Client: The target is a YhbY family RNA-binding protein from a Candidatus Bathyarchaeota archaeon.

Target sequence: MKKRTVRKTRRSQTGVEKPAVRIGKKGATDSVMKEIFKHLDKEETVKVKILRTALVDEGAENIAHKVAAATGAKIVQIRGHTFTLYLPKTAKKVFIRRSAE

Starting minibinder sequence: SYLARRVRRELRKAKTPEEFLETVKRVGRMVRGAGPSLNEMMPVLFAVDGVAMSFAKRNGLSADFVDRATDIALDIINAQ

Predicted structure:
């Protein structure tokens, strides 16, 4: 009888399998925010891990909402000390209705 | 994915902006009932955004309409 190894892996066709960005004790610094936005610009989504040192004064939900507001992204999920953001390309492209002709 | 395909099919039936947003609510409840993982939710969100964008372009609607449609889907899918 084979002993089953329990492995918790999440595979995503969208590429959100593991955190791409980490928020440490200094919080969502300008450097962290630029990195978050870079991932959102490239893939429209980013998974962010909040290190325990970042949680001393602030909860994960509050951090996620602040980052979402700052990037204009939507929060897809907050789970444990991670959150996933979504910023569709349509939100970055302005639908300009111009009657130039 | 099966959920995203189903979502696209339903959303494409809508003729008016009001019908579209009501359809987003209906498919959002369907997706929530399926209990999707994050990997299943992301294709659904891409589907809502994509079909909303096509609909908005055909109907002379702004990016605000697309944003509203996506917000509605997220709110419903994440409702407990």
């Amino acid at each position: 009888m084979k002993k089953r190894t329990v492995r918790k892996t999440r595979r995503s066709q969208t590429g959100v399998e593991k955190p791409a960005v980490r928020i440490g004790k200094k919080g969502a610094t300008d450097s962290v925010m630029k990195e978050i936005f870079k991932h959102l610009d490239k893939e429209e989504t980013v998974k962010v891990k909040i290190l325990r040192t970042a949680l001393v004064d602030e909860g994960a939900e509050n951090i996620a909402h602040k980052v979402a507001a700052a990037t204009g992204a939507k929060i897809v999920q907050i789970r444990g000390h991670t959150f996933t953001l979504y910023l569709p390309k349509t939100a970055k492209k302005v639908f300009i209705r111009r009657s130039a002709e | 994915s099966y959920l995203a395909r189903r979502v696209r099919r339903e959303l494409r039936k809508a003729k008016t902006p009001e019908e579209f947003l009501e359809t987003v609510k209906r498919v959002g409840r369907m997706v929530r009932g399926a209990g999707p993982s994050l990997n299943e939710m992301m294709p659904v969100l891409f589907a809502v955004d994509g079909v909303a964008m096509s609909f908005a372009k055909r109907n002379g609607l702004s990016a605000d309409f697309v944003d509203r449609a996506t917000d509605i889907a997220l709110d419903i899918i994440n409702a407990q």

Consultant: All structures and binding outcomes here are computed predictions, not laboratory measurements.

Client: Do the binder mutations M53Q and T70Y leave its affinity intact?

Consultant: No, predicted affinity drops. Originally, binder M53 rests against target T90, and binder T70 against target K74 and Y86. The mutant has no reliable placement on the target. Tyrosine may be too bulky there, but either mutation could be responsible.

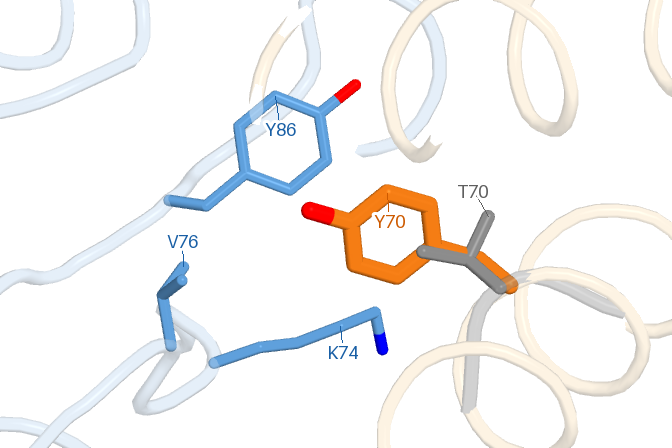
T70Y overlaid on the earlier pose, with the old side chain gray, the new one orange, and target K74, V76 and Y86 blue. Only one of the repeated predictions is pictured each time, with dashes for its possible hydrogen bonds; the text counts only contacts that most of the models share.

Client: How does F46K change affinity for the target?

Consultant: It probably leaves it unchanged, by the predictions. Binder F46, in helix 3, contacts target E44 and Y86. Lysine keeps the Y86 contact, so its long carbon chain may substitute for the ring. The starting design remains the current lead.

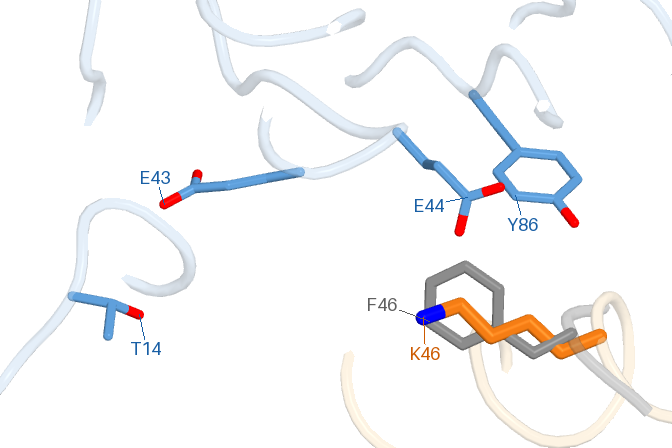
F46K beside target E43, E44 and Y86.

Client: Do N39S and M42Y give better affinity than the current lead has?

Consultant: No, poorer predicted affinity. In helix 3, binder N39 only grazes target R11 and V16, while binder M42 lies against target V76 and Y86. A rigid ring might fit badly where methionine can bend, but the new pose is uncertain and neither mutation is isolated.

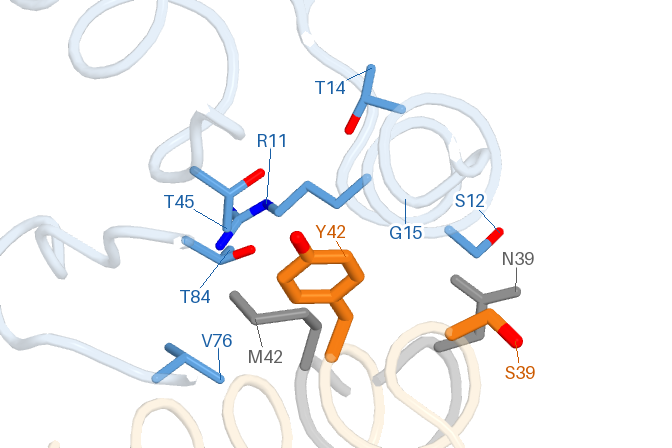
N39S and M42Y near target R11, T45, V76 and T84.

Client: I'm curious whether P43F leaves the target bound more firmly.

Consultant: No, about as firmly, as modelled. Binder P43 in helix 3 has no consistent target contact. Phenylalanine reaches target R11, and binder F46 picks up target T45, yet these additions bring no evident benefit. The mutation is not kept.

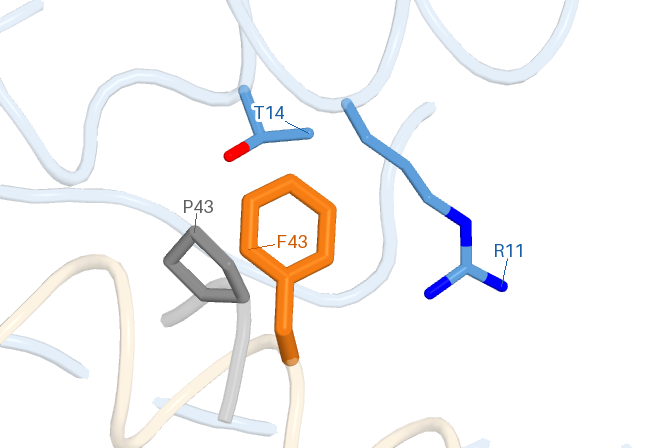
P43F with target R11 and T14.

Client: Do N39H and L45R compromise binding relative to the current lead?

Consultant: Yes, predicted binding suffers badly, and no dependable pose emerges. Binder N39 is peripheral, but binder L45 in helix 3 sits on target V76 and Y86. Putting a charge on that hydrophobic patch is plausibly costly, though the histidine may contribute.

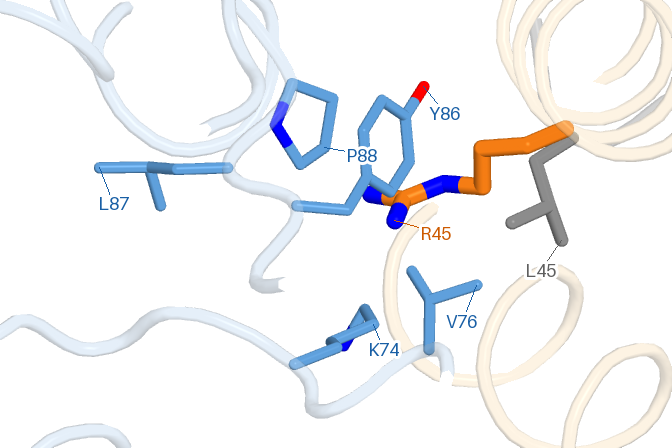
L45R overlaid on the earlier pose, near target K74, V76 and Y86.

Client: In which direction does P43Y push binding?

Consultant: Nowhere; predicted binding stays about level. Unlike proline, tyrosine brushes target R7 and R11. Both aromatic replacements are neutral, suggesting this position contributes little.

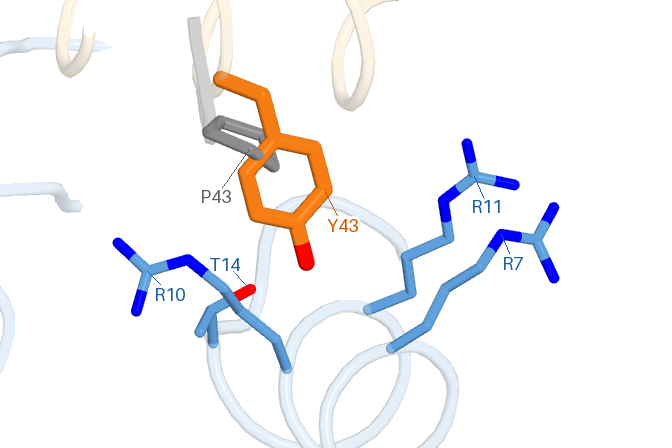
P43Y near target R7, R10 and R11.

Client: Does L74V leave affinity intact?

Consultant: No, computed affinity falls. Binder L74, in helix 4, leans on target K74 and V76, and with valine the binder's placement becomes doubtful. Valine is shorter and less suited to helices, so being hydrophobic is apparently not enough.

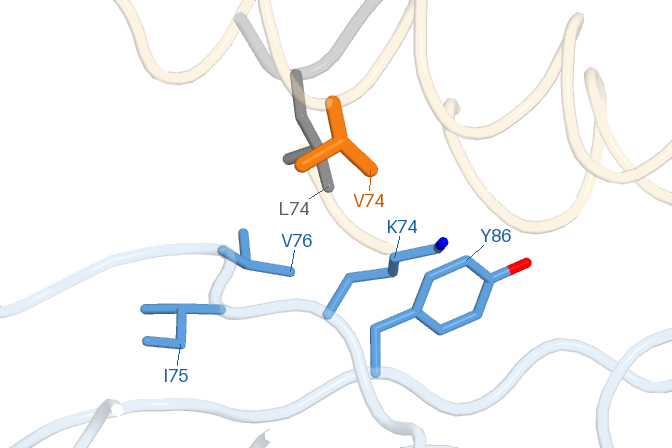
Binder L74V facing target K74, I75 and V76.

Client: How do L74P and N78Q change affinity?

Consultant: They are expected to lower it. Besides replacing that leucine, this design alters binder N78, which hydrogen-bonds to the backbone of target V76. The new contacts are unclear. Proline could distort helix 4, and the longer glutamine could misplace the hydrogen bond.

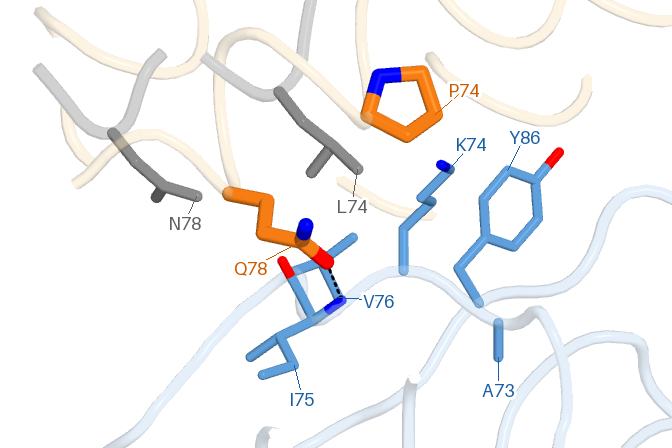
Binder L74P and N78Q beside target K74, I75 and V76.

Client: Does T70V give better affinity than the current lead has?

Consultant: Yes, better predicted affinity. Valine swaps threonine's hydroxyl for a methyl in helix 4, keeping contact with target K74 but leaving target Y86. Binder D49 now touches and hydrogen-bonds to that tyrosine, while binder M53 moves from target T90 to K89. A small nonpolar group may suit the carbon stem of target K74 and let helix 3 settle better. This design becomes the current lead.

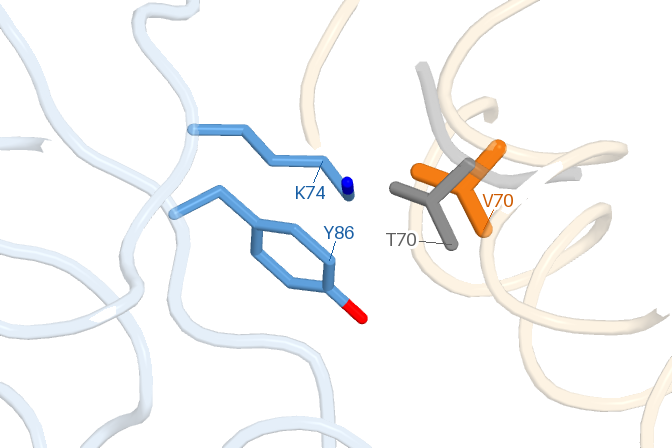
T70V with target K74 and Y86.

Client: I'd like to know whether M53W and D67E leave the target bound more firmly.

Consultant: No, less firmly, according to the prediction. Binder M53 touches target K89, whereas tryptophan spreads across target K89, T90, K93, F95 and I96. However, the binder shifts, and its D67 salt bridge to target K74 gives way to a glutamate that merely skims target T90. That loss may outweigh the broader packing.

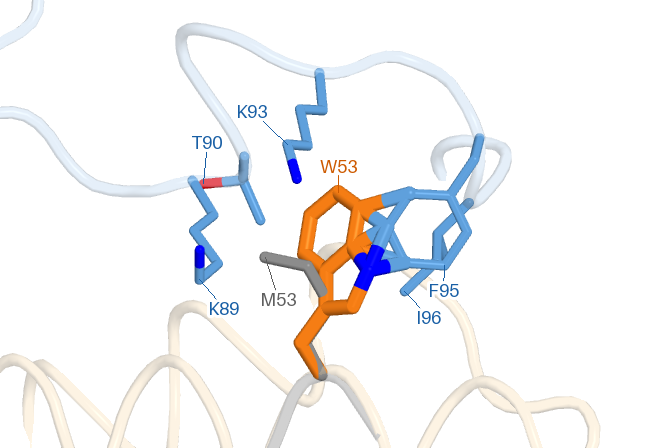
M53W near target K89, T90, K93, F95 and I96, with the old binder overlaid on the new pose.

Client: Do M41I and D71L compromise binding?

Consultant: Yes, the predicted loss is large, with no trustworthy pose. Binder M41 has only glancing contact with target V76 and Q77, but binder D71 in helix 4 forms a salt bridge with target K74. Leucine cannot pair with that charge, which may explain part of the loss.

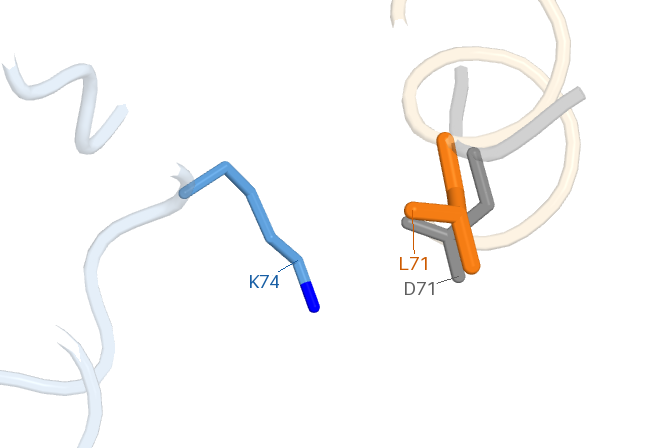
D71L opposite target K74.

Client: In which direction do M41K and F46K push binding?

Consultant: Upward, as computed. Binder position 41 goes from brushing target V76 and Q77 to brushing just Q77. Binder position 46 gives up target R11 and E44 but keeps Y86. These contacts don't explain the gain, and F46K alone is neutral in the starting design. Both mutations join T70V in the current lead.

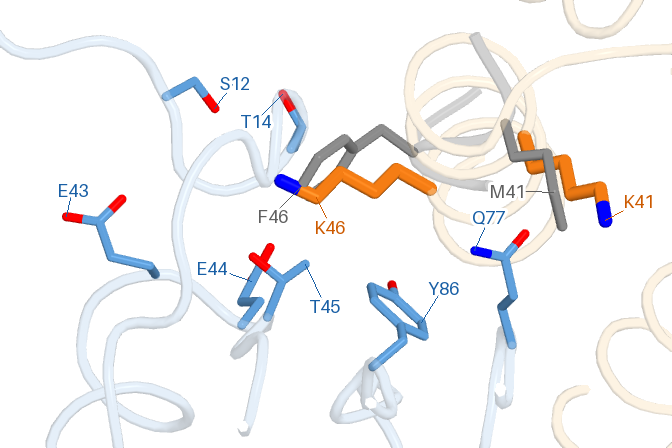
M41K and F46K with target E44, Q77 and Y86.

Client: Do R8K and M42I leave affinity intact?

Consultant: Predicted affinity actually increases. Binder position 8, in helix 1, makes no lasting target contact with either residue. Binder M42 touches target T45, V76 and Y86, while isoleucine keeps only V76, and binder K46 gains a salt bridge to target E44. The more compact isoleucine may allow that pairing, though the two mutations aren't separated. Both are carried into the current lead.

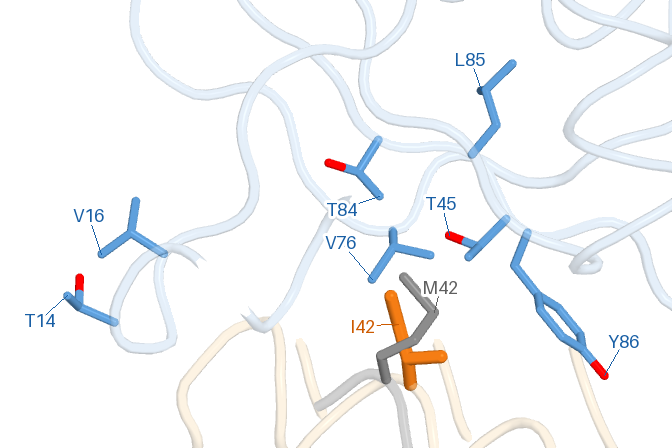
M42I among target T45, V76, T84 and Y86.

Client: How do A63M and V70E change affinity?

Consultant: They are predicted to lower it sharply. In helix 4, binder A63 fits against target T90, which methionine only grazes. Glutamate, like valine, touches target K74, but forms no salt bridge. The binder repositions, and despite new contacts elsewhere, its D49 loses hydrogen bonds to target Y86 and the K89 backbone. Larger side chains may be prying that region apart.

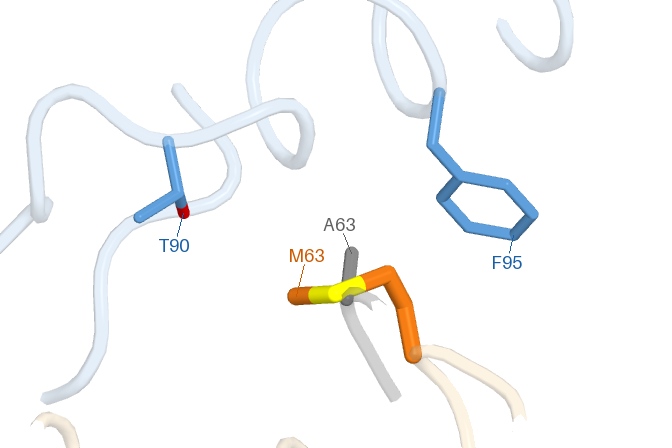
A63M near target T90 and F95.

Client: Do D49Q and L74D give better affinity than the current lead has?

Consultant: No, far poorer predicted affinity, and the pose is unresolved. Binder D49 in helix 3 nestles against target Y86, P88 and K89 while making those hydrogen bonds, and glutamine may not reproduce its geometry. Binder L74 lies along target K74. Aspartate offers an opposite charge there, but probably sacrifices nonpolar packing.

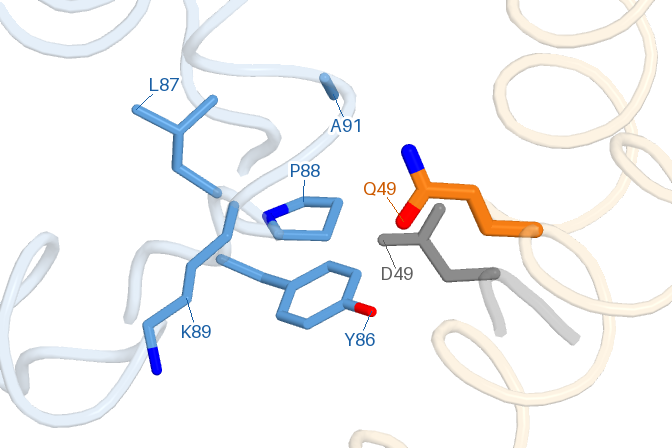
D49Q beside target Y86, P88 and K89.

Client: I wonder whether D71S leaves the target bound more firmly.

Consultant: No, less firmly, as modelled. The salt bridge to target K74 becomes an uncharged serine's hydrogen bond. Binder I42 and M53 gain contacts with target T45 and T90, respectively, without making up the difference. This single mutation suggests the negative charge itself matters.

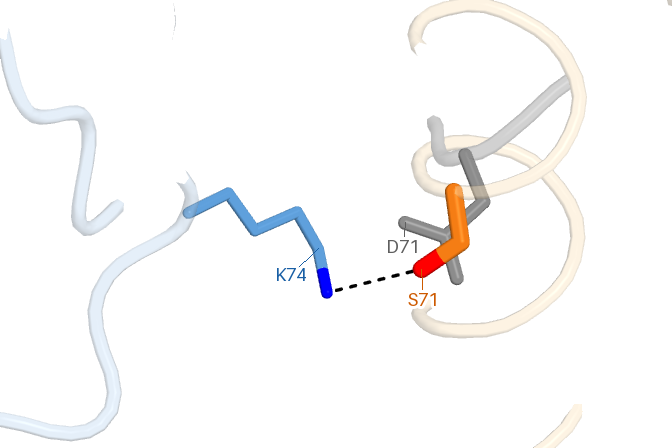
D71S with target K74.

Client: Do N39H and D49W compromise binding relative to the current lead?

Consultant: Yes, they weaken predicted binding. Binder N39 hydrogen-bonds to the backbone of target G15, while histidine finds no stable partner. Tryptophan covers target K74, Y86, L87, P88 and A91, but lacks the aspartate's hydrogen bonds. The binder moves, also losing its salt bridge to target E44 and the contacts of its own M53 and A63. Bulk seems a poor substitute for well-placed polar bonds.

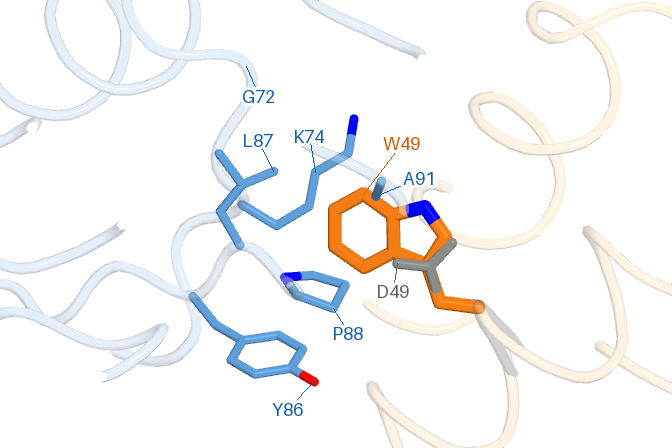
D49W near target K74, Y86 and P88, with the old binder overlaid on the new pose.

Client: In which direction do L38H and L74M push binding?

Consultant: Steeply downward in the prediction, leaving no convincing pose. Binder L38 in helix 3 sits against target V76, Q77 and T84, and binder L74 against target K74. Histidine is more polar and methionine more flexible than leucine, so either could loosen the fit.

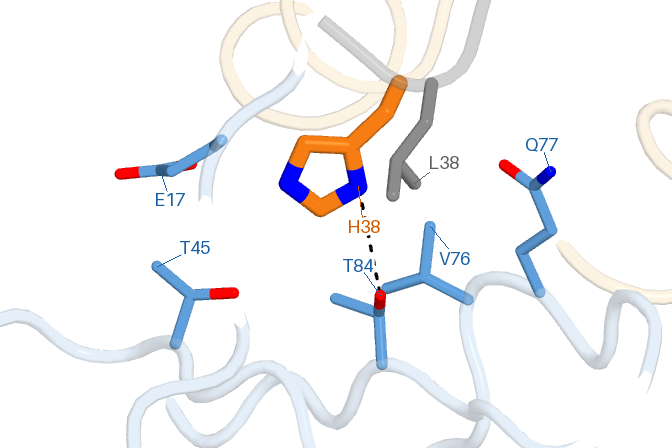
L38H near target V76, Q77 and T84.

Client: Which design comes out best overall?

Consultant: The one combining R8K, M41K, M42I, F46K and T70V. It is predicted to bind far better than the starting design, with a confidently modelled interface.

Its sequence: SYLARRVKRELRKAKTPEEFLETVKRVGRMVRGAGPSLNEKIPVLKAVDGVAMSFAKRNGLSADFVDRAVDIALDIINAQ

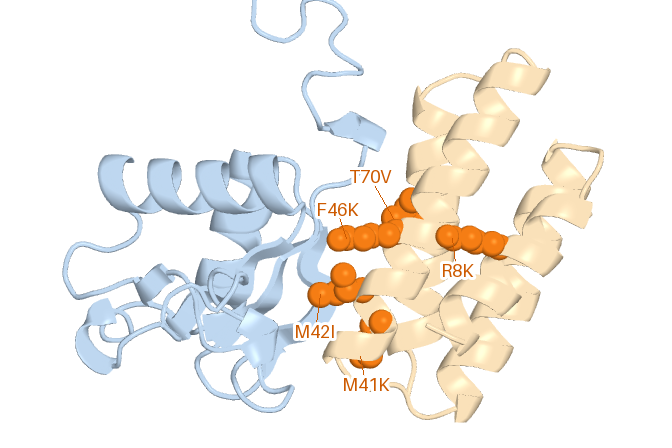
The final complex, with the target pale blue, the binder pale orange, and side chains that differ from the start as orange spheres.

Client: What does this target want from a binder?

Consultant: The predictions favor aliphatic side chains on helices 3 and 4: binder L38, I42 and L45 around target V76, and binder V70 and L74 along target K74. Binder M53 meets target K89, and the small binder residues A63 and V66 meet target T90.

Around that packing, they favor matched charges, with binder D67 and D71 pairing with target K74, and binder K46 with target E44. Binder D49 hydrogen-bonds to target Y86 and the K89 backbone, while binder N39 and N78 bond to the target backbone at G15 and V76.

They argue against shortening binder L74 or removing the charge of binder D71, and aromatics at binder position 43 add nothing evident. Less certainly, because those mutations come in pairs, they disfavor polar or charged replacements for the interface leucines, proline in helix 4, and bulkier residues at binder positions 42, 49, 53, 63 and 70, even when these touch more of the target.